Student: The target is an HxlR family transcriptional regulator from Bacteroidota.

Target sequence: MRKTTSTNYENQQQLEEYCDAAYALHCISGRWKLSLLVQLQQSDLRFSELRQALPLITERILSLQLKELETAGLISKQTGTTAGKNGAMAYTLSPGGKALAPVIKALANWGGAYKPLPAMV

Starting minibinder sequence: DEEAIRELKQQIRNVERAYELLKNGKISLDIAQDVIAVAQFFAFLYKDVEDEEVQKLRKELKKRIKELQELLIEVAKAENQ

Predicted starting complex, target first:
């Protein structure tokens, strides 16, 4: 296949690959986002249940973190009888959020394999 | 399942070390919380595996997570004063 815009294509492809990985890391970065995503991997949870699972988080910070995860397309709000009482909001992972499970596993395994051994006493 | 056994053992060691470091004031609450989150993820990942050693390790990991979480709350209360 002949390249008609090979220089521009190659530059854009590198930027997209770099931007994609950097975007993914940015979406899950921060003090609370990993913990929230892990809790939601286990089950759909209401706001109060997430507070109970993460006892150090304040209500204000939890609200902010959930909004950021929702804006990133990793979680969504649900209302209904299965997730909670009438009118109660429950959070669930989107398909994109569920797809992070193998990413989390790979990051943990890479860290376990390659981080420096701690100094011995 | 050798992979699950290896990973669960590693998480047990990570949680045990985080417990000792937190107890001695050598890691932050944020680091301890991240250790808990990753350990919980692995405990959940293998919840349905029908291997006796896997489930034994999974139960041990959950016990260690609970202990670290209780210590984390205790330390956070002391720091909030």
């Amino acid at each position: 296949m002949r390249k008609t815009t090979s220089t521009n294509y190659e530059n854009q492809q590198q930027l997209e690959e770099y931007c994609d990985a950097a975007y993914a890391l940015h979406c899950i970065s921060g003090r609370w986002k990993l913990s929230l995503l892990v809790q939601l991997q286990q089950s759909d949870l209401r706001f109060s249940e997430l507070r109970q699972a993460l006892p150090l988080i304040t209500e204000r910070i939890l609200s902010l973190q959930l909004k950021e995860l929702e804006t990133a397309g990793l979680i969504s709000k649900q209302t209904g009888t299965t997730a909670g009482k009438n009118g109660a909001m429950a959070y669930t992972l989107s398909p994109g959020g569920k797809a992070l499970a193998p990413v989390i596993k790979a990051l943990a395994n890479w860290g376990g394999a390659y981080k420096p051994l701690p100094a011995m006493v | 399942d050798e992979e699950a056994i290896r990973e669960l053992k590693q998480q047990i060691r990570n949680v045990e070390r985080a417990y000792e470091l937190l107890k001695n004031g050598k890691i932050s609450l944020d680091i301890a919380q991240d250790v808990i989150a990753v350990a919980q993820f692995f405990a959940f990942l293998y919840k349905d595996v029908e291997d006796e050693e896997v489930q034994k390790l999974r139960k041990e990991l959950k016990k260690r997570i609970k202990e670290l979480q209780e210590l984390l709350i205790e330390v956070a209360k002391a720091e909030n004063q």

Tutor: All structures and binding effects here are computed predictions, not laboratory measurements.

Student: For the first trial, say what the binder replacements E7P and A37V do to the interaction.

Tutor: They are predicted to loosen it, so the starting design remains the parent sequence. Binder Glu7, in helix 1, hydrogen-bonds to target Asn109, and binder Ala37, in helix 2, rests against target Ser35. The variant cannot be placed reliably on the target. Proline may disturb its helix, or branched valine may crowd the interface.

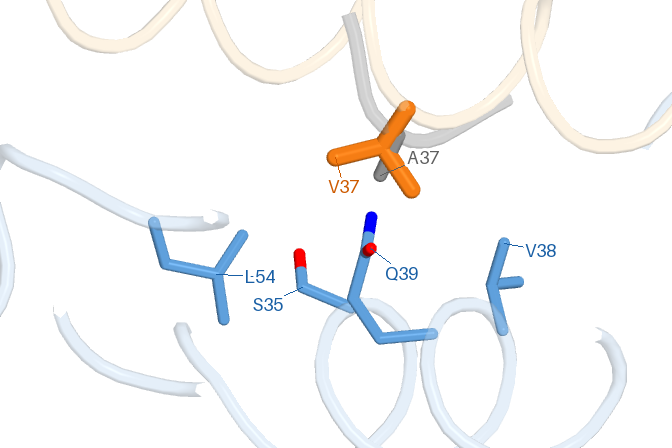
A37V is shown near target Ser35, Val38, Gln39 and Leu54, with the old side chain gray, the new one orange and target residues blue. Here and below, any dashes link polar atoms that lie close in one sampled model; the text goes by what most predictions agree on, which may be fewer bonds.

Student: Does the variant with D34Q and F44W outperform the parent sequence at binding?

Tutor: Yes, in the predictions it does, and both replacements carry forward. In helix 2, binder Asp34 only grazes target Arg31, whereas glutamine hydrogen-bonds to its backbone. Binder Trp44 keeps phenylalanine's packing against target Gln41 and Gln42 and adds a hydrogen bond to the Gln41 backbone. Both new side chains supply a donor the old ones lack, so either may help.

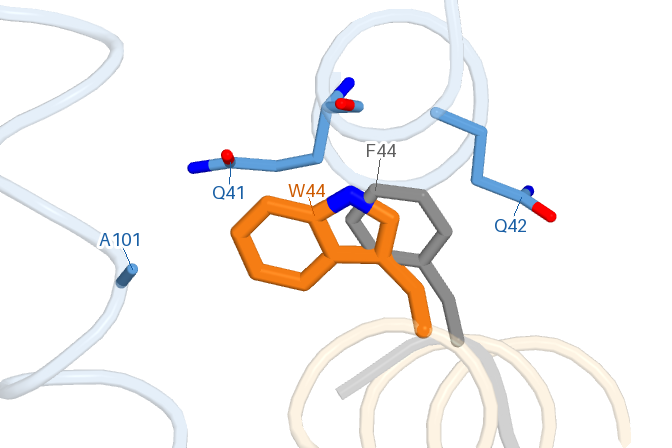
F44W is shown with target Gln41, Gln42 and Ala101.

Student: Tell me what Q34W and F41Y do to affinity.

Tutor: They lower the predicted affinity and are dropped. Binder Trp34 bonds to the backbone of target Gly30 instead of Arg31 and touches target Leu34. Binder Tyr41 keeps phenylalanine's contacts with target Val38, Ala101, Ile104 and Lys105 and bonds to the Ala101 backbone, while binder Trp44 loses its backbone bond. The extra bulk may cost more than the new bonds repay.

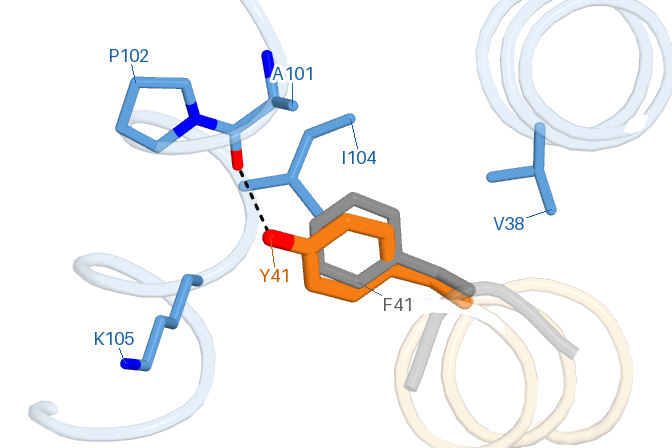
F41Y is shown with target Val38, Ala101, Ile104 and Lys105.

Student: Would E3Q with A37E make a stronger or a weaker candidate?

Tutor: A far weaker one, the predictions suggest, so the parent sequence stays. No reliable bound arrangement emerges. Glutamine removes the charge behind binder Glu3's salt bridge to target Lys105, and glutamate puts a long, charged group where binder Ala37 meets target Ser35. Either could be responsible.

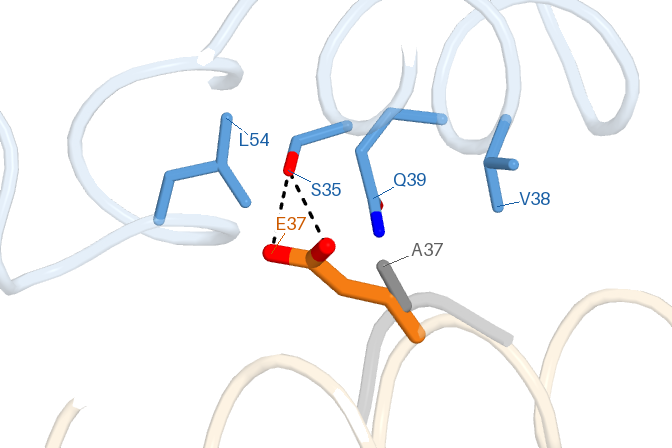
A37E is shown with target Ser35, Val38, Gln39 and Leu54.

Student: Is binding lower or higher after L29M, W44N and A76Q?

Tutor: Neither; computed binding is essentially the same, and none is kept. Binder Asn44 touches target Gln42 but gives up tryptophan's hold on target Gln41, and binder Gln34 loses its backbone bond. Meanwhile, binder Met29 and Gln33 gain contact with target Arg31, and Gln33 bonds to target Ser35. In helix 3, binder Gln76 meets target Leu56 as alanine does. Gains and losses may cancel.

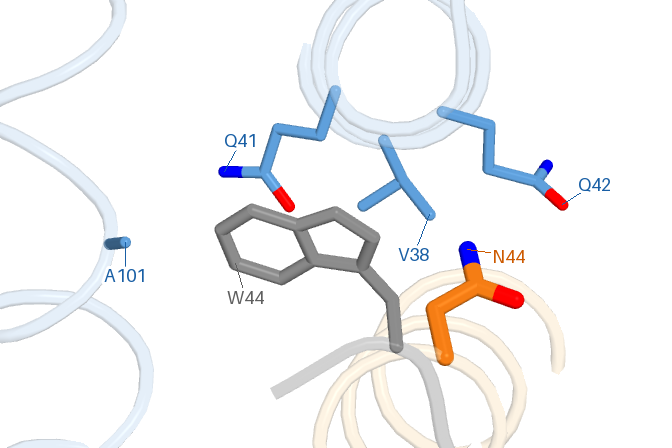
W44N is shown with target Val38, Gln41, Gln42 and Ala101.

Student: Is binding preserved with F41L, F42N and W44Q?

Tutor: No, predicted binding is greatly reduced, and the parent sequence stands. These replacements strip aromatic rings from helix 2: binder Phe41 covers the patch around target Val38, binder Phe42 lies against target Lys105 and Ala108, and binder Trp44 against target Gln41 and Gln42. Lost packing is a plausible cause, but the variant has no dependable modelled complex and no single replacement can be blamed.

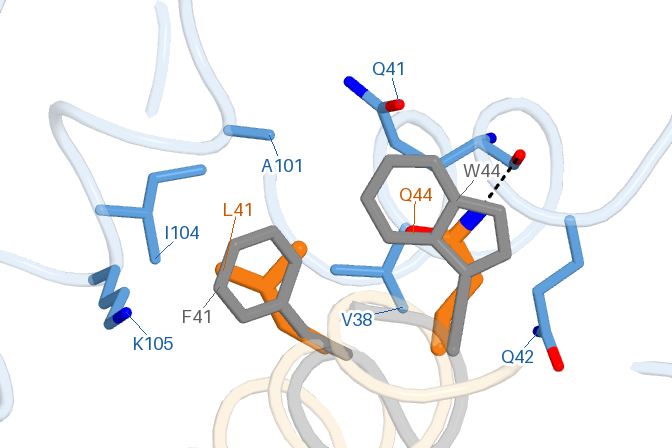
F41L and W44Q are shown with target Val38, Gln41, Gln42 and Ile104.

Student: What do E7D and F41L do to the interaction?

Tutor: They tighten the modelled interaction, and both join the parent sequence. The shorter binder Asp7 keeps the hydrogen bond to target Asn109 without glutamate's packing. Binder Leu41 still covers target Val38, Ala101 and Ile104 but leaves Lys105, and binder Trp44 loses its backbone bond. These contacts don't explain the gain, though leucine may fit that nonpolar patch well. F41L alone now seems an unlikely cause of the previous trial's drop.

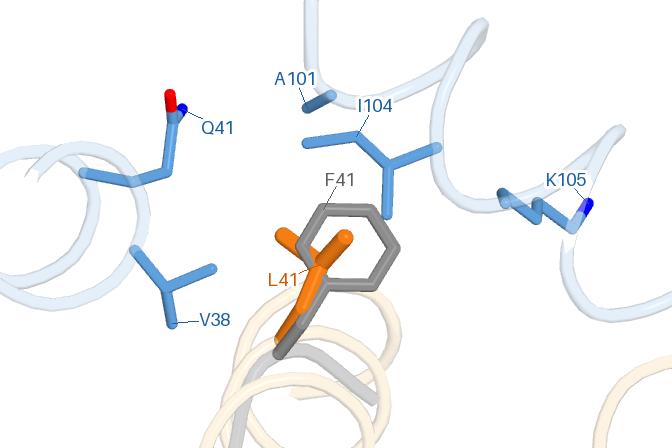
F41L is shown with target Val38, Ala101, Ile104 and Lys105.

Student: Does the variant with R17D, Q33L and L45V outperform the parent sequence?

Tutor: No, they are predicted to bind alike, so nothing carries forward. Binder Asp17 loses arginine's glancing contact with target Pro118. Binder Leu33 and Val45 keep their predecessors' partners, target Trp32 and Lys105 respectively, which may explain the tolerance. Elsewhere, binder Asp7 gains a salt bridge to target Lys105, while binder Gln34 loses a bond to the backbone of target Gly30.

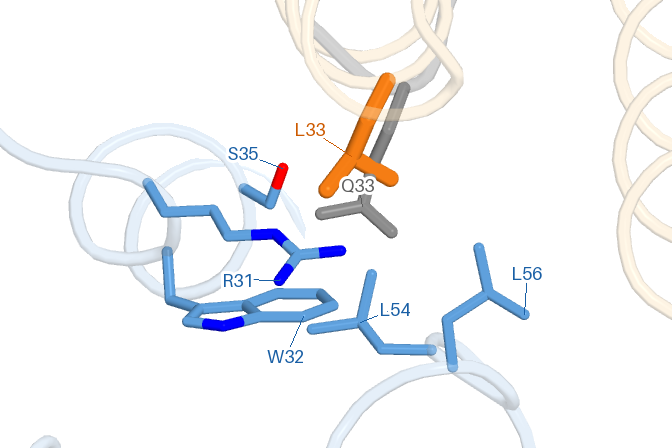
Q33L is shown with target Arg31, Trp32 and Ser35.

Student: Tell me what R17A, A37P and L41I do to affinity.

Tutor: They sharply lower the computed affinity and are discarded. Binder Ala17 makes no lasting contact, and binder Ile41 touches the same residues as leucine. Binder Pro37 adds target Leu34 and Val38 to alanine's Ser35 contact, but binder Gln34 loses target Gly30 and binder Leu72 loses target Leu56. Proline lacks the backbone NH that a helix uses, so it may distort helix 2, though its effect isn't isolated.

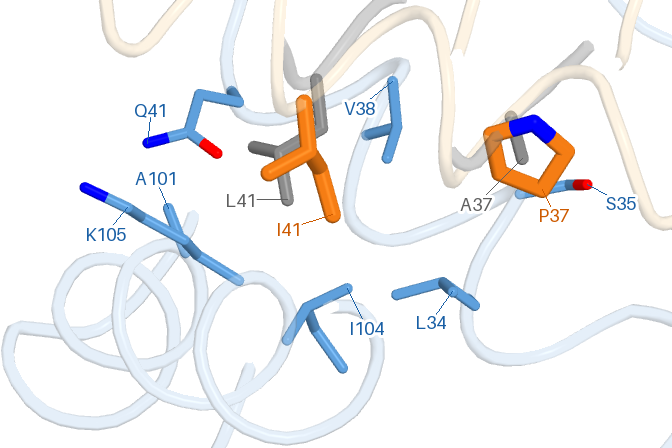
L41I and A37P are shown with target Leu34, Ser35, Val38 and Ile104.

Student: Would Q34K with E52P be a stronger or a weaker candidate?

Tutor: Neither; it is predicted to be equivalent, and the parent sequence stays. Binder Gln34 bonds to the backbones of target Gly30 and Arg31. Lysine, also a donor, keeps the Gly30 bond, which may suffice. Binder position 52, in helix 3, has no steady contact as glutamate or proline.

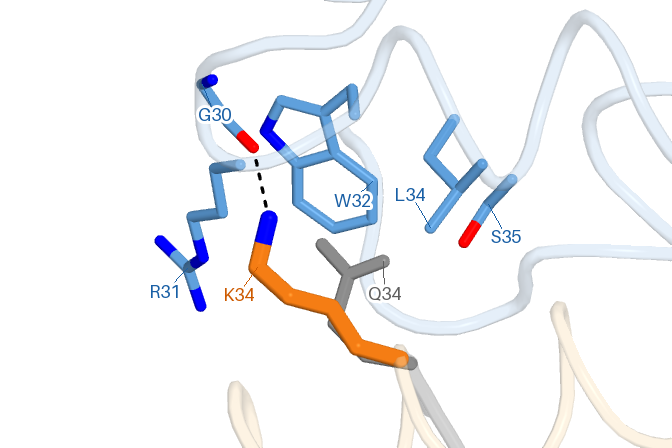
Q34K is shown with target Gly30, Arg31 and Trp32.

Student: Is binding lower or higher after E3R and D7S?

Tutor: Much lower, by prediction, so neither is kept. Binder Arg3 loses glutamate's salt bridge to target Lys105 and finds no other partner, while binder Ser7 still bonds to target Asn109. Both replacements remove negative charge near that lysine, and one adds positive charge, so poorer electrostatics is a likely explanation.

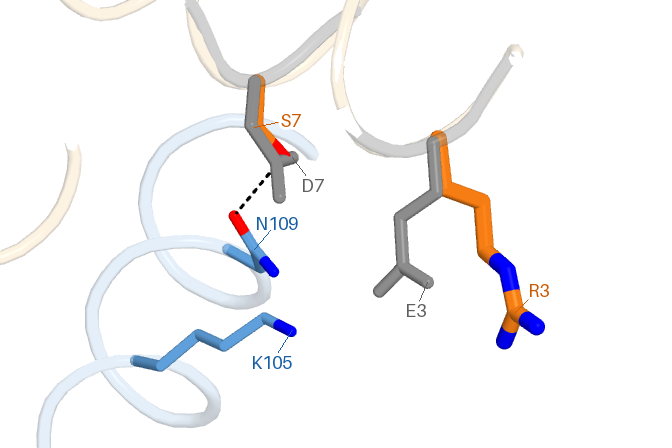
D7S and E3R are shown with target Lys105 and Asn109.

Student: Is binding preserved with Q33W and L72W?

Tutor: Yes, modelled binding is essentially preserved, and the parent sequence is unchanged. Binder Trp33 keeps target Trp32, adds Arg31, Leu54 and Pro55, and bonds to Ser35. Binder position 72 shifts from target Leu56 to Arg31 and Trp32, while binder Gln34 loses its bond to target Arg31. Covering more of this surface brings no apparent net benefit.

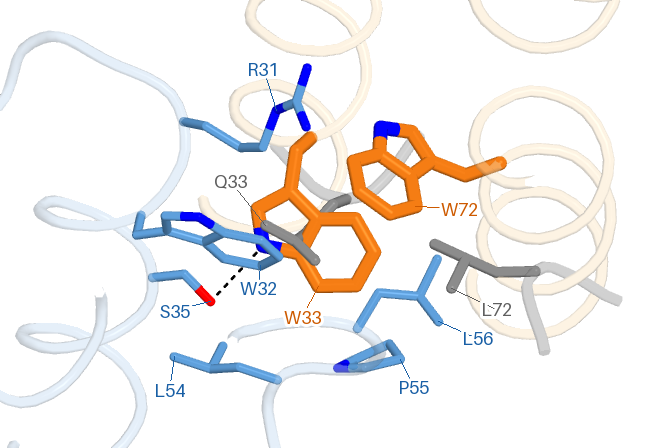
Q33W and L72W are shown with target Arg31, Trp32, Pro55 and Leu56.

Student: Say what E16K and D30E do to the interaction.

Tutor: Nothing notable; the predicted interaction holds, and neither is adopted. Binder position 16 has no steady contact either way. Binder Glu30 still lies against target Arg31 but lacks aspartate's salt bridge, suggesting that this particular bridge is dispensable.

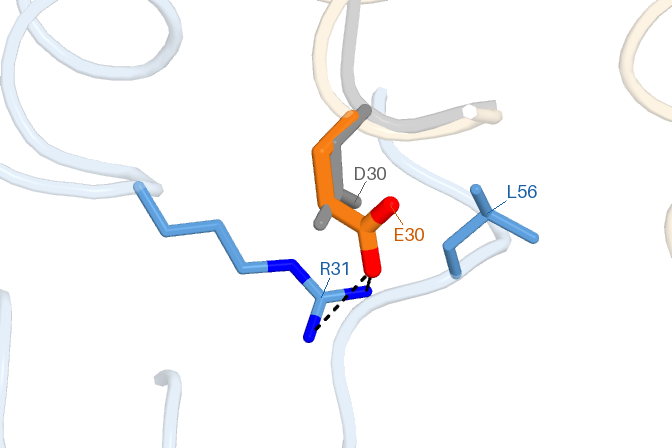
D30E is shown with target Arg31 and Leu56.

Student: Does the variant with D7S, L29M and F42Y outperform the parent sequence?

Tutor: No, it is predicted to underperform by a wide margin and is set aside. Binder Ser7 only brushes target Asn109, losing aspartate's hydrogen bond, and binder Met29 loses the contact leucine now has with target Leu56. Binder Tyr42 keeps phenylalanine's packing and adds hydrogen bonds to target Lys105 and Asn109. Those bonds may not repay the lost charge and contacts, or the cost of taking a hydroxyl out of water.

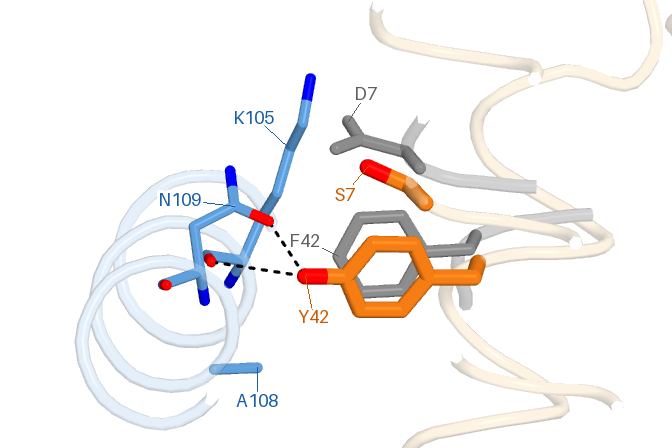
F42Y and D7S are shown with target Lys105, Ala108 and Asn109.

Student: Tell me what W44L and L45E do to affinity.

Tutor: They lower the expected affinity greatly, so both are dropped. Binder Leu44 touches target Gln41 but no longer Gln42. Binder Glu45 rests against target Lys105, as leucine does, without forming a salt bridge. Farther away, binder Gln33, Gln34 and Ile73 lose contacts with target Trp32, Gly30 and Pro55 respectively. Less nonpolar surface on helix 2 may unsettle the whole fit.

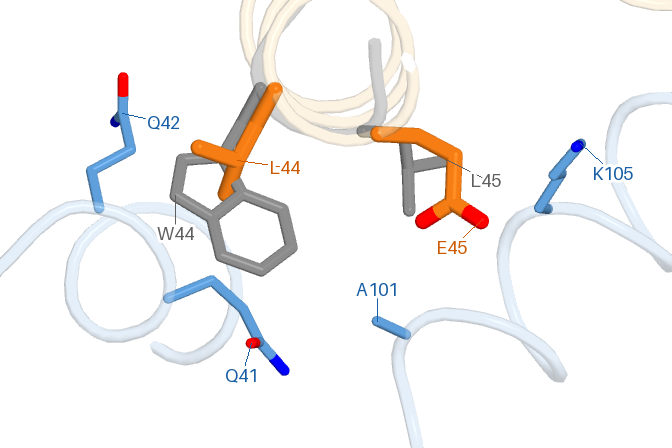
W44L and L45E are shown with target Gln41, Gln42 and Lys105.

Student: Would D7E with W44F be a stronger or a weaker candidate?

Tutor: Weaker, according to the predictions, and the parent sequence stays. Both restore starting residues. Binder Glu7 keeps the bond to target Asn109, packs against it and adds a salt bridge to target Lys105. Binder Phe44 meets target Gln41 and Gln42 as tryptophan does. The contacts don't account for the decline, though the smaller ring or the longer, more flexible acid might.

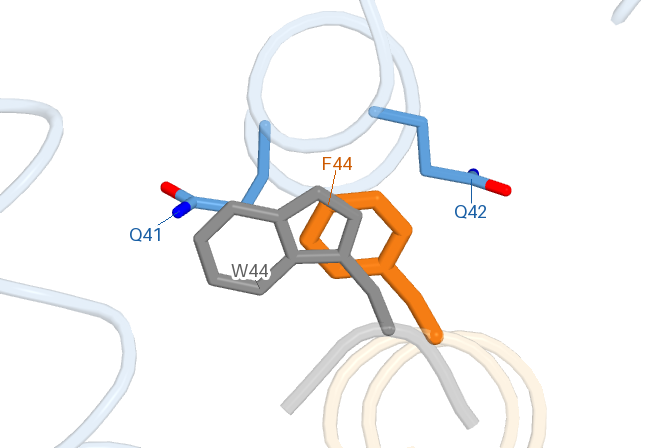
W44F is shown with target Gln41 and Gln42.

Student: Is binding lower or higher after Q10H, D30E and Q33E?

Tutor: Predicted binding is higher, and all three carry forward. Binder His10 reaches target Gly112, where glutamine has no steady contact. Binder Glu30 gives up the salt bridge to target Arg31, but binder Glu33 forms one while staying against target Trp32. Binder Ala37 and Ala76 also gain target Leu34 and Leu56 respectively. Since D30E appears neutral alongside E16K, the other two replacements are likelier contributors.

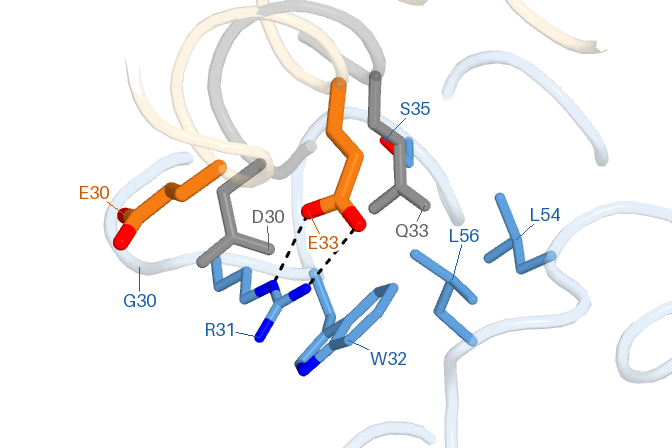
Q33E and D30E are shown with target Arg31, Trp32 and Leu56.

Student: Which design is best overall?

Tutor: That last one, which is predicted to bind far better than the start. It carries E7D, Q10H, D30E, Q33E, D34Q, F41L and F44W.

Final sequence: DEEAIRDLKHQIRNVERAYELLKNGKISLEIAEQVIAVAQLFAWLYKDVEDEEVQKLRKELKKRIKELQELLIEVAKAENQ

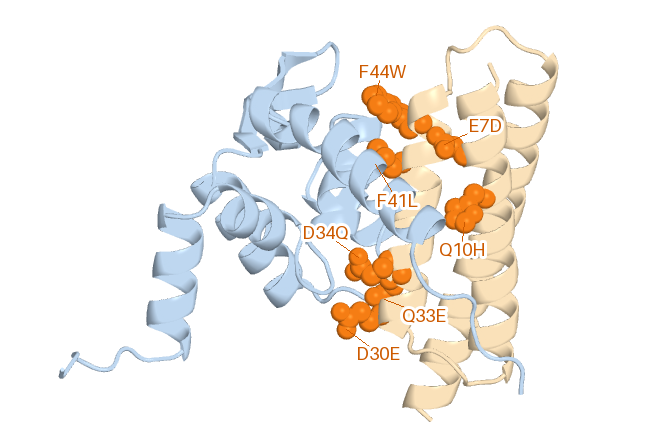
The whole final complex is shown with the target pale blue, the binder pale orange and side chains that differ from the start as orange spheres.

Student: What does this target want from a binder?

Tutor: The replacements come in groups, so individual preferences are inferences. The predictions favor an interface centered on binder helix 2: small Ala37 against target Leu34 and Ser35, and nonpolar Leu41 on target Val38, Ala101 and Ile104. Binder Phe42 and Leu45 pack along target Lys105, and the broad ring of binder Trp44 covers target Gln41 and Gln42.

Around that core, they favor acids at binder positions 3 and 7 near target Lys105 and Asn109, an acid at binder 33 for target Arg31, and a hydrogen-bond donor such as glutamine at binder 34 for the target's Gly30 and Arg31 backbone. Binder His10 may help at target Gly112, while binder Leu72, Ile73 and Ala76 give nonpolar cover to target Pro55 and Leu56.

They disfavor variants that put proline at contacting helical positions, enlarge binder Ala37, remove the acid at binder 3, put tyrosine at binder 41 or 42, or make several core residues smaller or more polar at once. Extra contacts alone are no guarantee of better predicted binding.